Biochemist: What surface of the target does this minibinder cover?

Structural biologist: The target is a cysteine-rich CPCC domain-containing protein from Chitinophaga pinensis. The binder lies across a largely hydrophobic face formed by two helices and pairs with the edge of a neighbouring strand. Structures and outcomes alike are computed, with each change's effect inferred from a predicted interface rather than measured.

Biochemist: Here is the target: MYDALSDAGHDDSDDIDDAERNRILREYLQHKIASYRNSFIEELLVSTLKSPIKITGVDVQLFPCPCCGYSTLKLSAEYFICAVCYWEDDGTVDKERISSVNGMSLGEGKVNFQRYGVVAEFLSEKADKDRFAKYYLSH

And the starting binder: MNKKKIEIDLPSENLSEEEKEKYEAMLYALIKAAMPDMKESKRKEIFKIIKEVDISVKKFLEKLNELIQ

The two are predicted to dock like this:
């Protein structure tokens, strides 16, 4: 079973032909990689080839997460999950207001992020170890 | 905003075996970055699905540049 298909929102099914599977996998990879800052991709490729590599073109433009401040969101207040702290941006901006989808206030999420690097301690083991290098910090 | 582009010197024709290995290494590094929690065996399977055999110089650059858009 291909975990990438599950991450792309498709069930593991024998009904998907090879061409459609390959398209879904490529679109998933492109969607993820396109969110990374140019300097991260440069450093990754330089370390892989041991050769100078530069990326030209305008760097990625993402909305900042209201919890951690990293630029990770495709759209603001549209329930996208921050790839750095894993806050789900439901539009909550009041630090005291409980966000039902996160089960805590934004203020609590910020404290947890400072303490654990994620909004809840149990997420720290699963968190992407390179997440801070992949995205810009706004502010 | 215009498209991102990887700046690398390549021949105008077919890739040598050394250059094909470089393409594959770069592609695999990008897959690994996008799927950090995936088992290595599954990551290699996805790599085989995504790479193409007999890649021309033009297509090699186009495919890498597409992934970083």
């Amino acid at each position: 079973m291909y975990d990438a298909l599950s991450d792309a929102g498709h069930d593991d099914s024998d009904d998907i032909d090879d061409a459609e599977r390959n398209r879904i996998l490529r679109e998933y990879l492109q969607h993820k990689i396109a969110s990374y800052r140019n300097s991260f991709i440069e450093e990754l490729l330089v370390s892989t080839l041991k050769s100078p590599i530069k990326i030209t073109g305008v760097d990625v433009q993402l909305f900042p997460c209201p919890c951690c401040g990293y630029s990770t969101l495709k759209l603001s207040a549209e329930y996208f999950i921050c790839a750095v702290c894993y806050w789900e941006d439901d539009g909550t901006v009041d630090k005291e207001r409980i966000s039902s989808v996160n089960g805590m206030s934004l203020g609590e999420g910020k404290v947890n992020f400072q303490r654990y690097g994620v909004v809840a301690e149990f997420l720290s083991e699963k968190a992407d170890k390179d997440r801070f290098a992949k995205y810009y910090l706004s502010h | 905003m215009n498209k991102k582009k990887i700046e690398i010197d390549l021949p105008s024709e077919n890739l040598s075996e050394e250059e094909k290995e470089k393409y594959e290494a770069m592609l695999y590094a990008l897959i690994k970055a996008a799927m950090p929690d995936m088992k290595e065996s599954k990551r290699k399977e996805i790599f085989k699905i995504i790479k193409e055999v007999d890649i021309s110089v033009k297509k090699f650059l186009e495919k890498l540049n597409e992934l970083i858009q």

Can I order the binder with L30F, A34E and Q69E without worrying about losing binding?

Structural biologist: No, predicted binding drops sharply, and the variant has no reliable placement. In the starting binder's first helix, L30 rests against the target's I33 and L45, and A34 against I33, while the terminal Q69 only grazes the target. Extra bulk or charge may disturb that hydrophobic patch, but the three replacements cannot be separated.

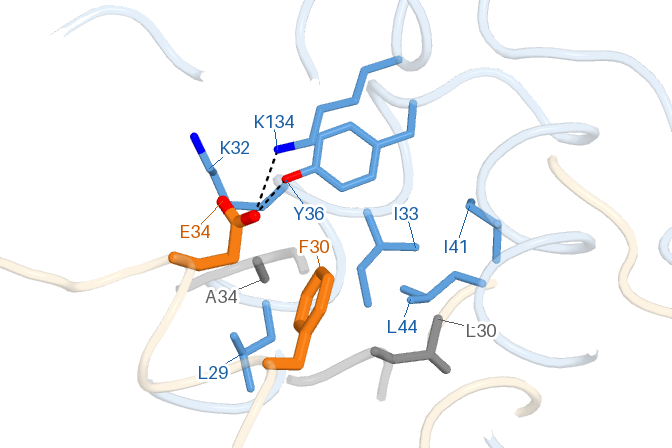
A34E and L30F near the target's L29, I33 and L44, with old side chains gray, new ones orange and target residues blue. In every panel, a dashed line is a polar contact in that particular model; the discussion ignores those that don't recur across predictions.

Biochemist: True or false: D37E, E45I and I49V together would outperform the best design so far, still our starting sequence.

Structural biologist: False, they are predicted to do far worse. In the second helix, I49 lies against the target's R21, N22 and L25, whereas the shorter valine meets I16 and N22 in a shifted pose. The binder's I50 also leaves the target's L25 and L29. Positions 37 and 45 make little contact either way, so weakened helix packing is a plausible cause.

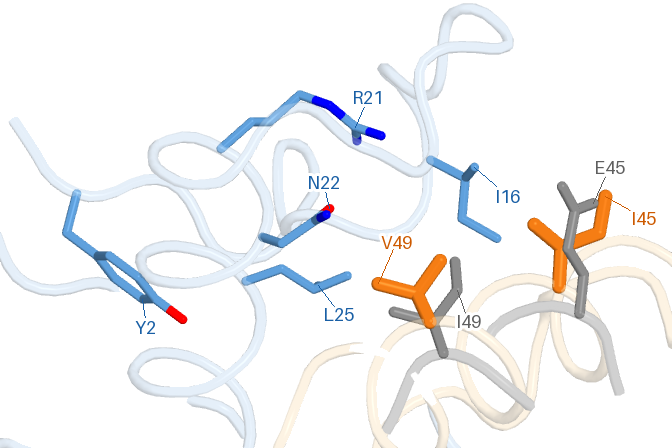
I49V and E45I with the target's I16, R21, N22 and L25.

Biochemist: True or false: with A33Q, A34L and E45V, the binder no longer binds as well.

Structural biologist: True, modelled binding is far poorer, with no convincing pose. The binder's A33 sits against the target's F40 and makes backbone hydrogen bonds to Y36 and K134. Enlarging both it and A34 could push the first helix away, although E45V may contribute.

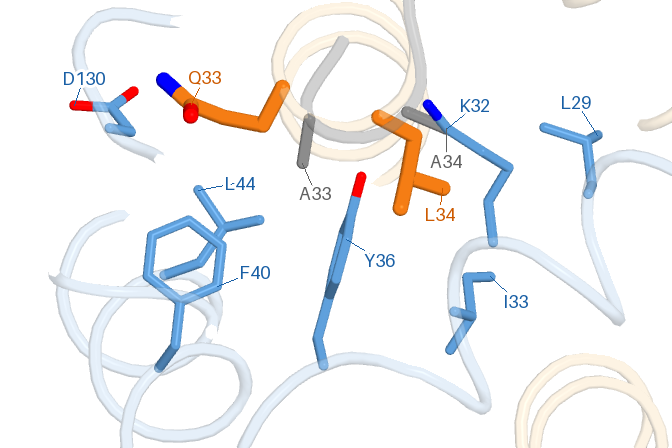
A33Q and A34L beside the target's I33, Y36 and F40.

Biochemist: Is it safe to order K4I, A29I and K63W?

Structural biologist: No, binding is expected to fall steeply, and the docking becomes uncertain. K4, on the binder's strand, hydrogen-bonds to the target's N38, which an isoleucine side chain cannot do. A29 fits against the target's L44 and T48, where isoleucine may crowd. Removing the third helix's K63 from beside the target's like-charged R26 sounds helpful, but any benefit is hidden.

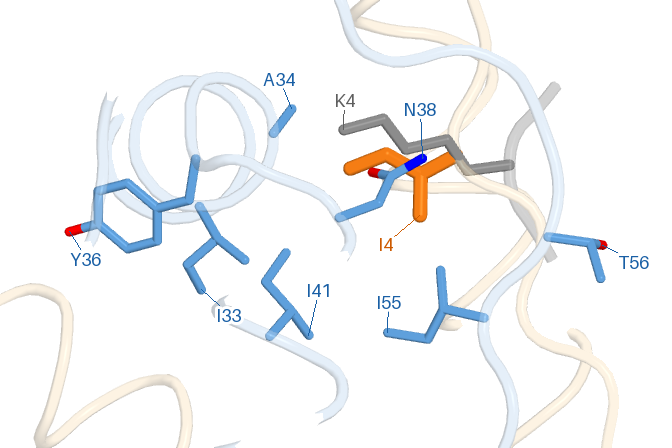
K4I near the target's I33, N38 and I55.

Biochemist: Would K5E alone beat the best design so far?

Structural biologist: No, it falls far behind in the prediction. This strand position keeps its backbone pairing with the target's T56, but the binder's K4 and E7 lose their hydrogen bonds to N38 and T56. The charge reversal seems to unsettle its neighbours, though the contacts don't show how.

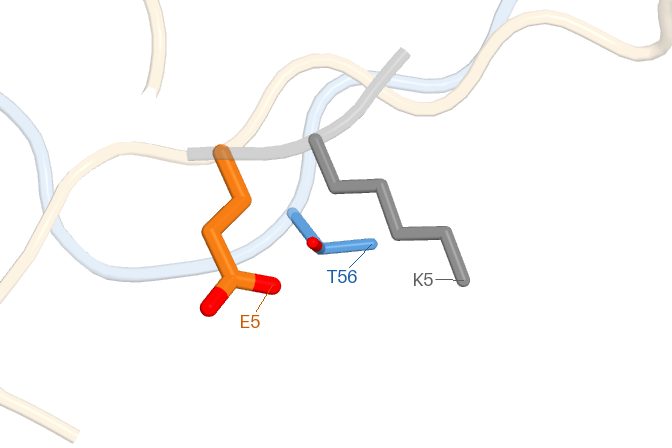
K5E beside the target's T56.

Biochemist: With L30E, I49E and L67Q, does the binder lose ground?

Structural biologist: Yes, a great deal by prediction, and no dependable pose emerges. Each helix gives up a hydrophobic contact: L30 with the target's I33 and L45, I49 with its L25 region, and L67 with its Q30. Burying polar or charged groups there is probably costly.

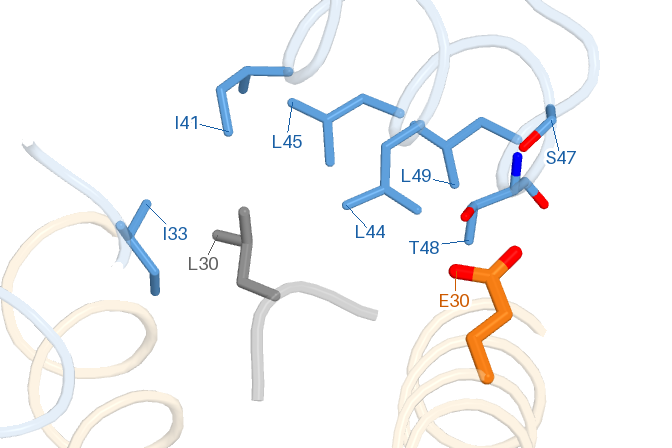
L30E near the target's I33 and L45, with the variant overlaid on the earlier pose.

Biochemist: Can I order M35G without risking binding?

Structural biologist: No, computed binding falls heavily, leaving no trustworthy pose. M35, in the loop after the first helix, reaches the target's A4, Y28 and L29. Glycine removes that hydrophobic side chain and probably loosens the loop too.

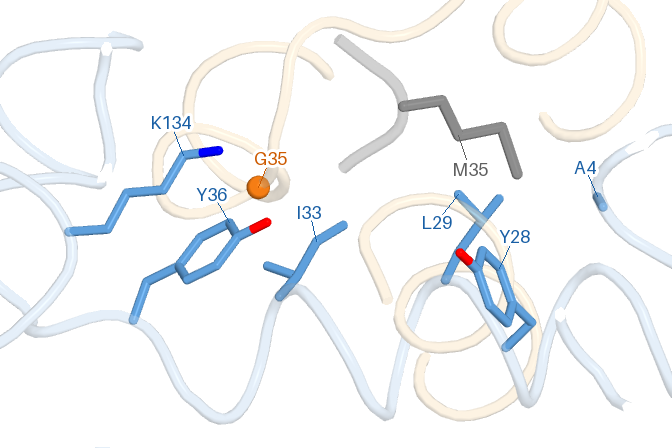
M35G near the target's A4, Y28 and L29, with the variant overlaid on the earlier pose.

Biochemist: True or false: L67A would outperform the best design so far.

Structural biologist: False, it should underperform badly. Leucine in the third helix leans on the target's Q30, while alanine only brushes Q30 and H31. The binder's E7 also loses side-chain contact with the target's T56, suggesting that L67 helps seat the whole binder.

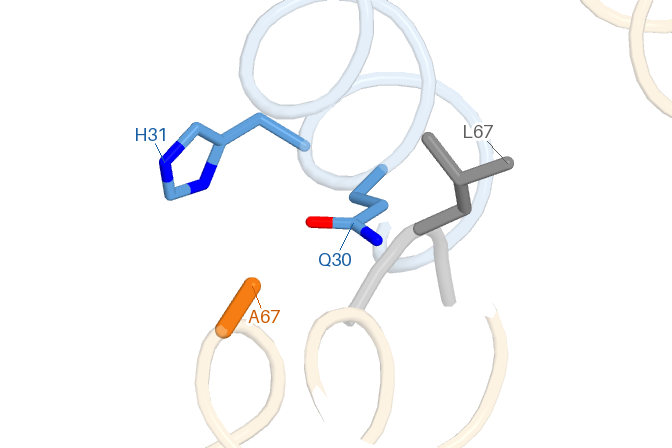
L67A by the target's Q30 and H31, with the old binder overlaid on the new pose.

Biochemist: True or false: E7A, L30E and M38A leave it binding less well.

Structural biologist: True, much less well in the model, which finds no settled pose. Alanines remove E7's side-chain contacts with the target's K54 and T56, and loop residue M38's contact with its D3. L30E again puts a charge against hydrophobic residues, making it a suspect, though it never appears alone.

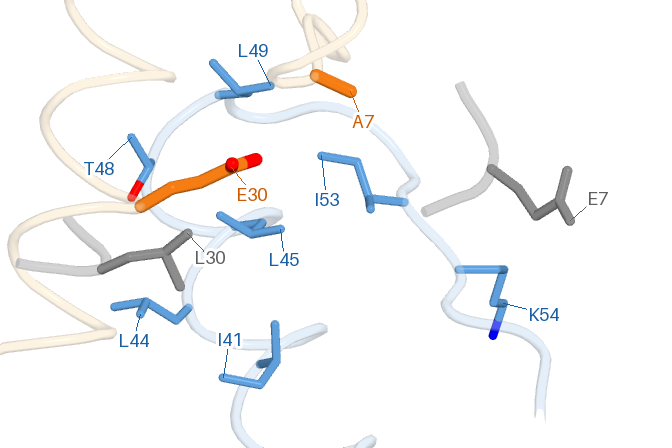
L30E and E7A near the target's L45 and K54, with the variant overlaid on the earlier pose.

Biochemist: Could I order D37T and keep binding?

Structural biologist: No, the predicted loss is large. In this loop, aspartate skims the target's K126, and threonine skims K126 and A127. Elsewhere, the binder's K4, E7 and I50 each lose a packing contact. Aspartate might shape the loop, but its own contacts don't explain the drop.

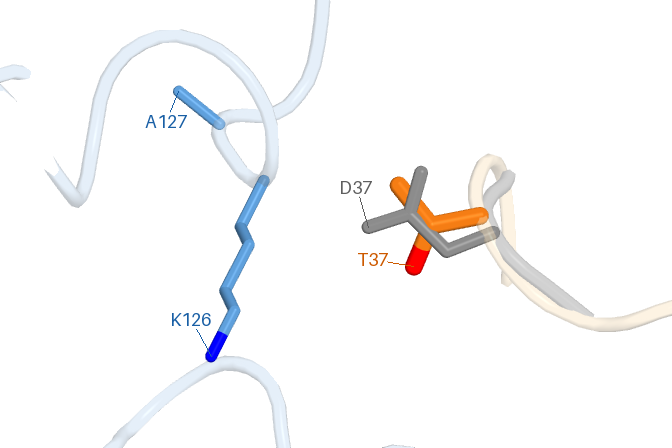
D37T beside the target's K126 and A127.

Biochemist: Would M26L, E45D and E66D outdo the best design so far?

Structural biologist: No, they are predicted to do worse. In the first helix, leucine keeps M26's contacts with the target's L45 and L49 and adds T48, while the binder's A29 loses T48. Position 45 stays out of steady contact, and 66 keeps its backbone hydrogen bond to the target's Q30. The cause is unclear.

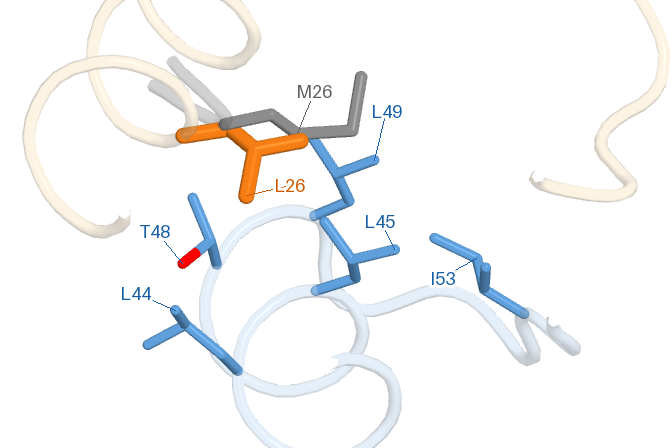
M26L among the target's L45, T48 and L49.

Biochemist: With E7Y, E66D and I68Q, is binding weaker?

Structural biologist: Yes, it is modelled as weaker, and the pose shifts. Tyrosine only grazes the target strand that E7 paired with, and the binder's K5 loses its pairing too. At the end of the third helix, glutamine abandons I68's hydrophobic contacts with the target's I33, I41 and I55, and D66 loses contact. Either the strand or the helix changes could be responsible.

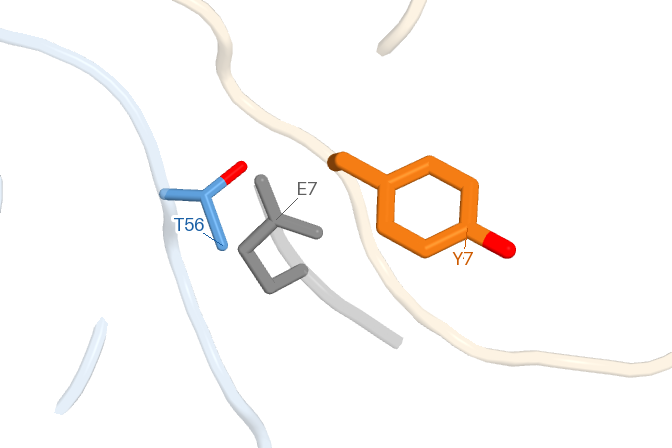
E7Y by the target's T56, with the old binder overlaid on the new pose.

Biochemist: Can I order N2M, I6E and A33M without worry?

Structural biologist: No, expected binding is far lower, with no credible docking. N2 is peripheral, but the strand's I6 touches the target's L45, a poor neighbour for glutamate. Methionine may also overfill A33's spot against the target's F40.

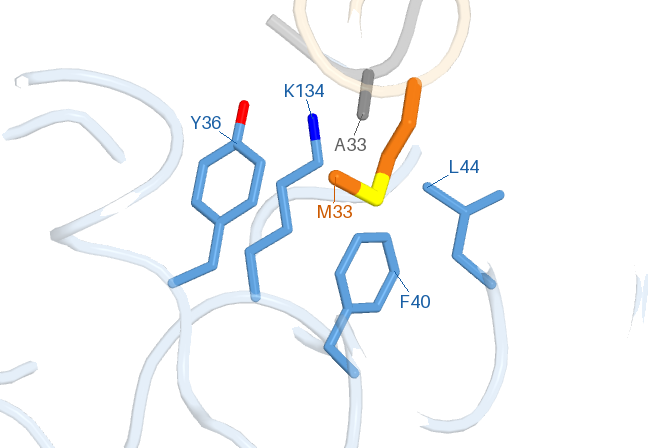
A33M near the target's Y36, F40 and L44.

Biochemist: True or false: E66D by itself would outperform the best design so far.

Structural biologist: False, the prediction is roughly a tie, so E66 stays. The hydrogen bond to the target's Q30 involves backbone and survives the shortening. That points to the accompanying replacements, or their combination, in the two earlier rounds containing E66D.

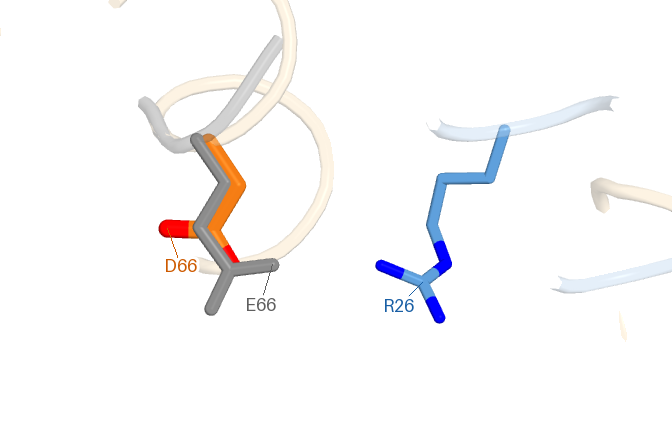
E66D near the target's R26.

Biochemist: True or false: with M26A, it no longer binds as well.

Structural biologist: False, it should bind about as well, though the replacement isn't kept. Alanine retains the target's L49 and loses L45. New contacts from the binder's Y23 to L49 and I8 to S51 may compensate.

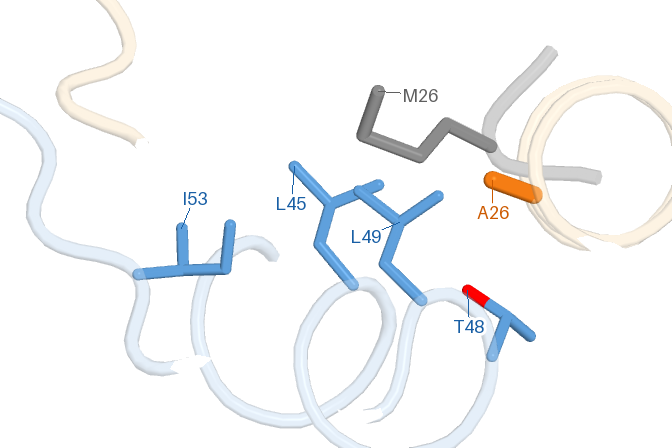
M26A near the target's L45 and L49.

Biochemist: Is A29G safe to order?

Structural biologist: No, predicted binding drops severely, and no pose is reliable. Glycine removes the methyl group against the target's L44 and T48, and tends to destabilize helices. Either effect could matter.

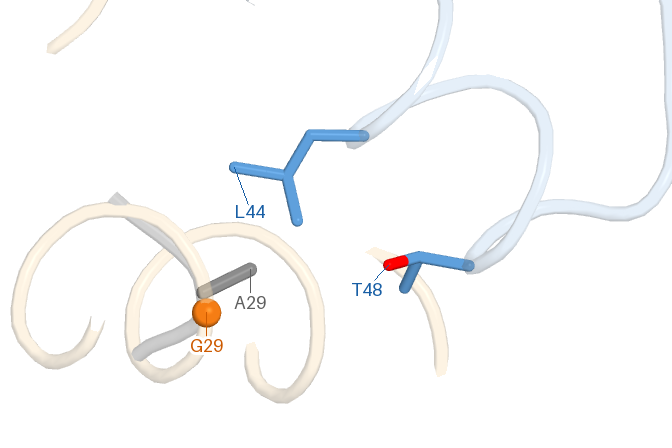
A29G opposite the target's L44 and T48.

Biochemist: Would K3E, A34N and M35F beat the best design so far?

Structural biologist: No, they trail far behind in the model, without a clear placement. K3 hardly reaches the target. Asparagine puts a polar group by the target's I33, and phenylalanine may fit against its Y28 and L29 less easily than flexible methionine. None can be blamed individually.

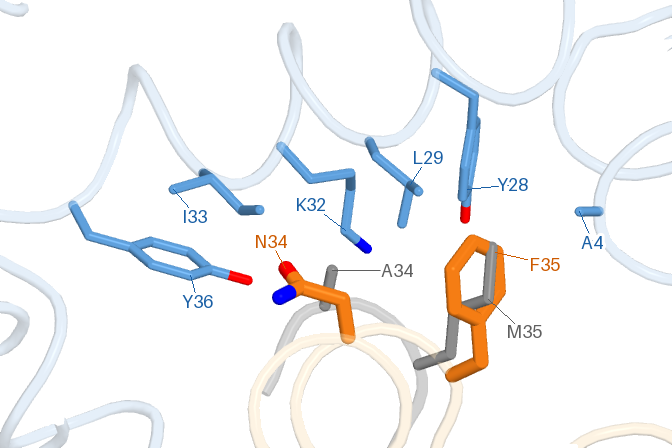
A34N and M35F near the target's Y28, L29 and I33, with the variant overlaid on the earlier pose.

Biochemist: True or false: with K4R, the binder no longer binds as well.

Structural biologist: False, it is predicted to bind better and becomes the best design so far. Arginine keeps lysine's hydrogen bond to the target's N38, adds bonds to the target backbone at I33, A34 and Y36, and lies against I55 and G57. Its guanidinium group can donate to several carbonyls at once, which likely suits this helix end.

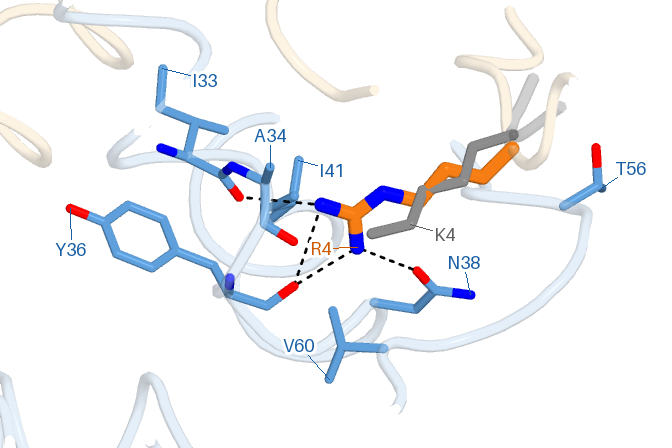
K4R beside the target's I33, A34, Y36 and N38.

Biochemist: Can I add N2S, S12D and I50T to that without losing binding?

Structural biologist: Yes, predicted binding improves, and all three are kept. Loop positions 2 and 12 make no lasting contact before or after. In the second helix, threonine retains I50's contacts with the target's L25 and R26 but gives up L29 and a backbone bond to N22, while the binder's E52 gains a hydrogen bond to N22. A smaller, polar residue may suit this rim, but no single replacement can take the credit.

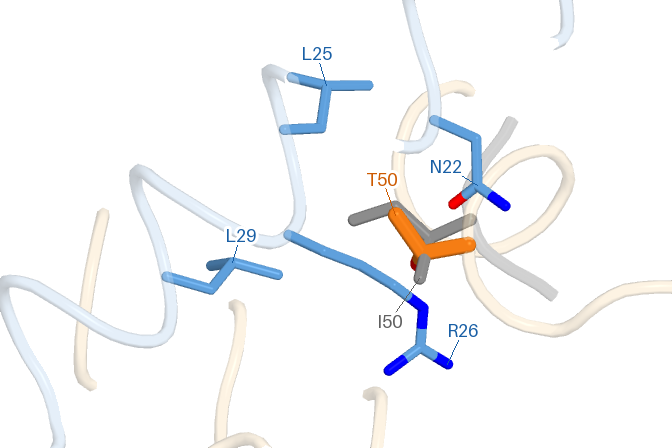
I50T near the target's N22, L25, R26 and L29.

Biochemist: Which design is best overall?

Structural biologist: The one carrying N2S, K4R, S12D and I50T, with a confidently modelled interface and far better predicted binding than the start: MSKRKIEIDLPDENLSEEEKEKYEAMLYALIKAAMPDMKESKRKEIFKITKEVDISVKKFLEKLNELIQ

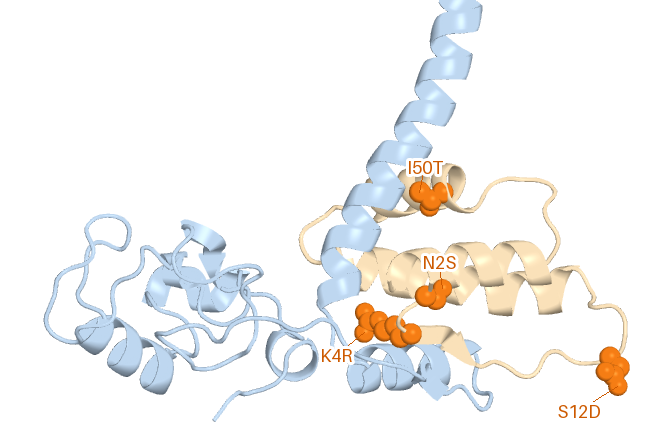
The final complex, with the target pale blue, the binder pale orange and side chains that differ from the start as orange spheres.

Biochemist: So what does this target want from a binder?

Structural biologist: The predictions favor a strand paired with the target's K54 to V58, with arginine at binder position 4 bonding to the nearby helix end. They favor hydrophobic side chains at binder positions 6, 30, 35, 49, 67 and 68, covering the target's helices, and alanines at the close approaches 29, 33 and 34. Of these, only 29, 35 and 67 are tested singly. At the rim, the binder's E45 and E52 form modelled salt bridges with the target's R21 and R26, alongside T50. M26A and E66D appear tolerated.

The predictions argue against glycine at 29 or 35, alanine at 67 and, less certainly, charge on the hydrophobic face or bulk at 33 and 34. They also favor keeping the binder's K5 and D37, whose side chains seem to matter despite making little contact with the target.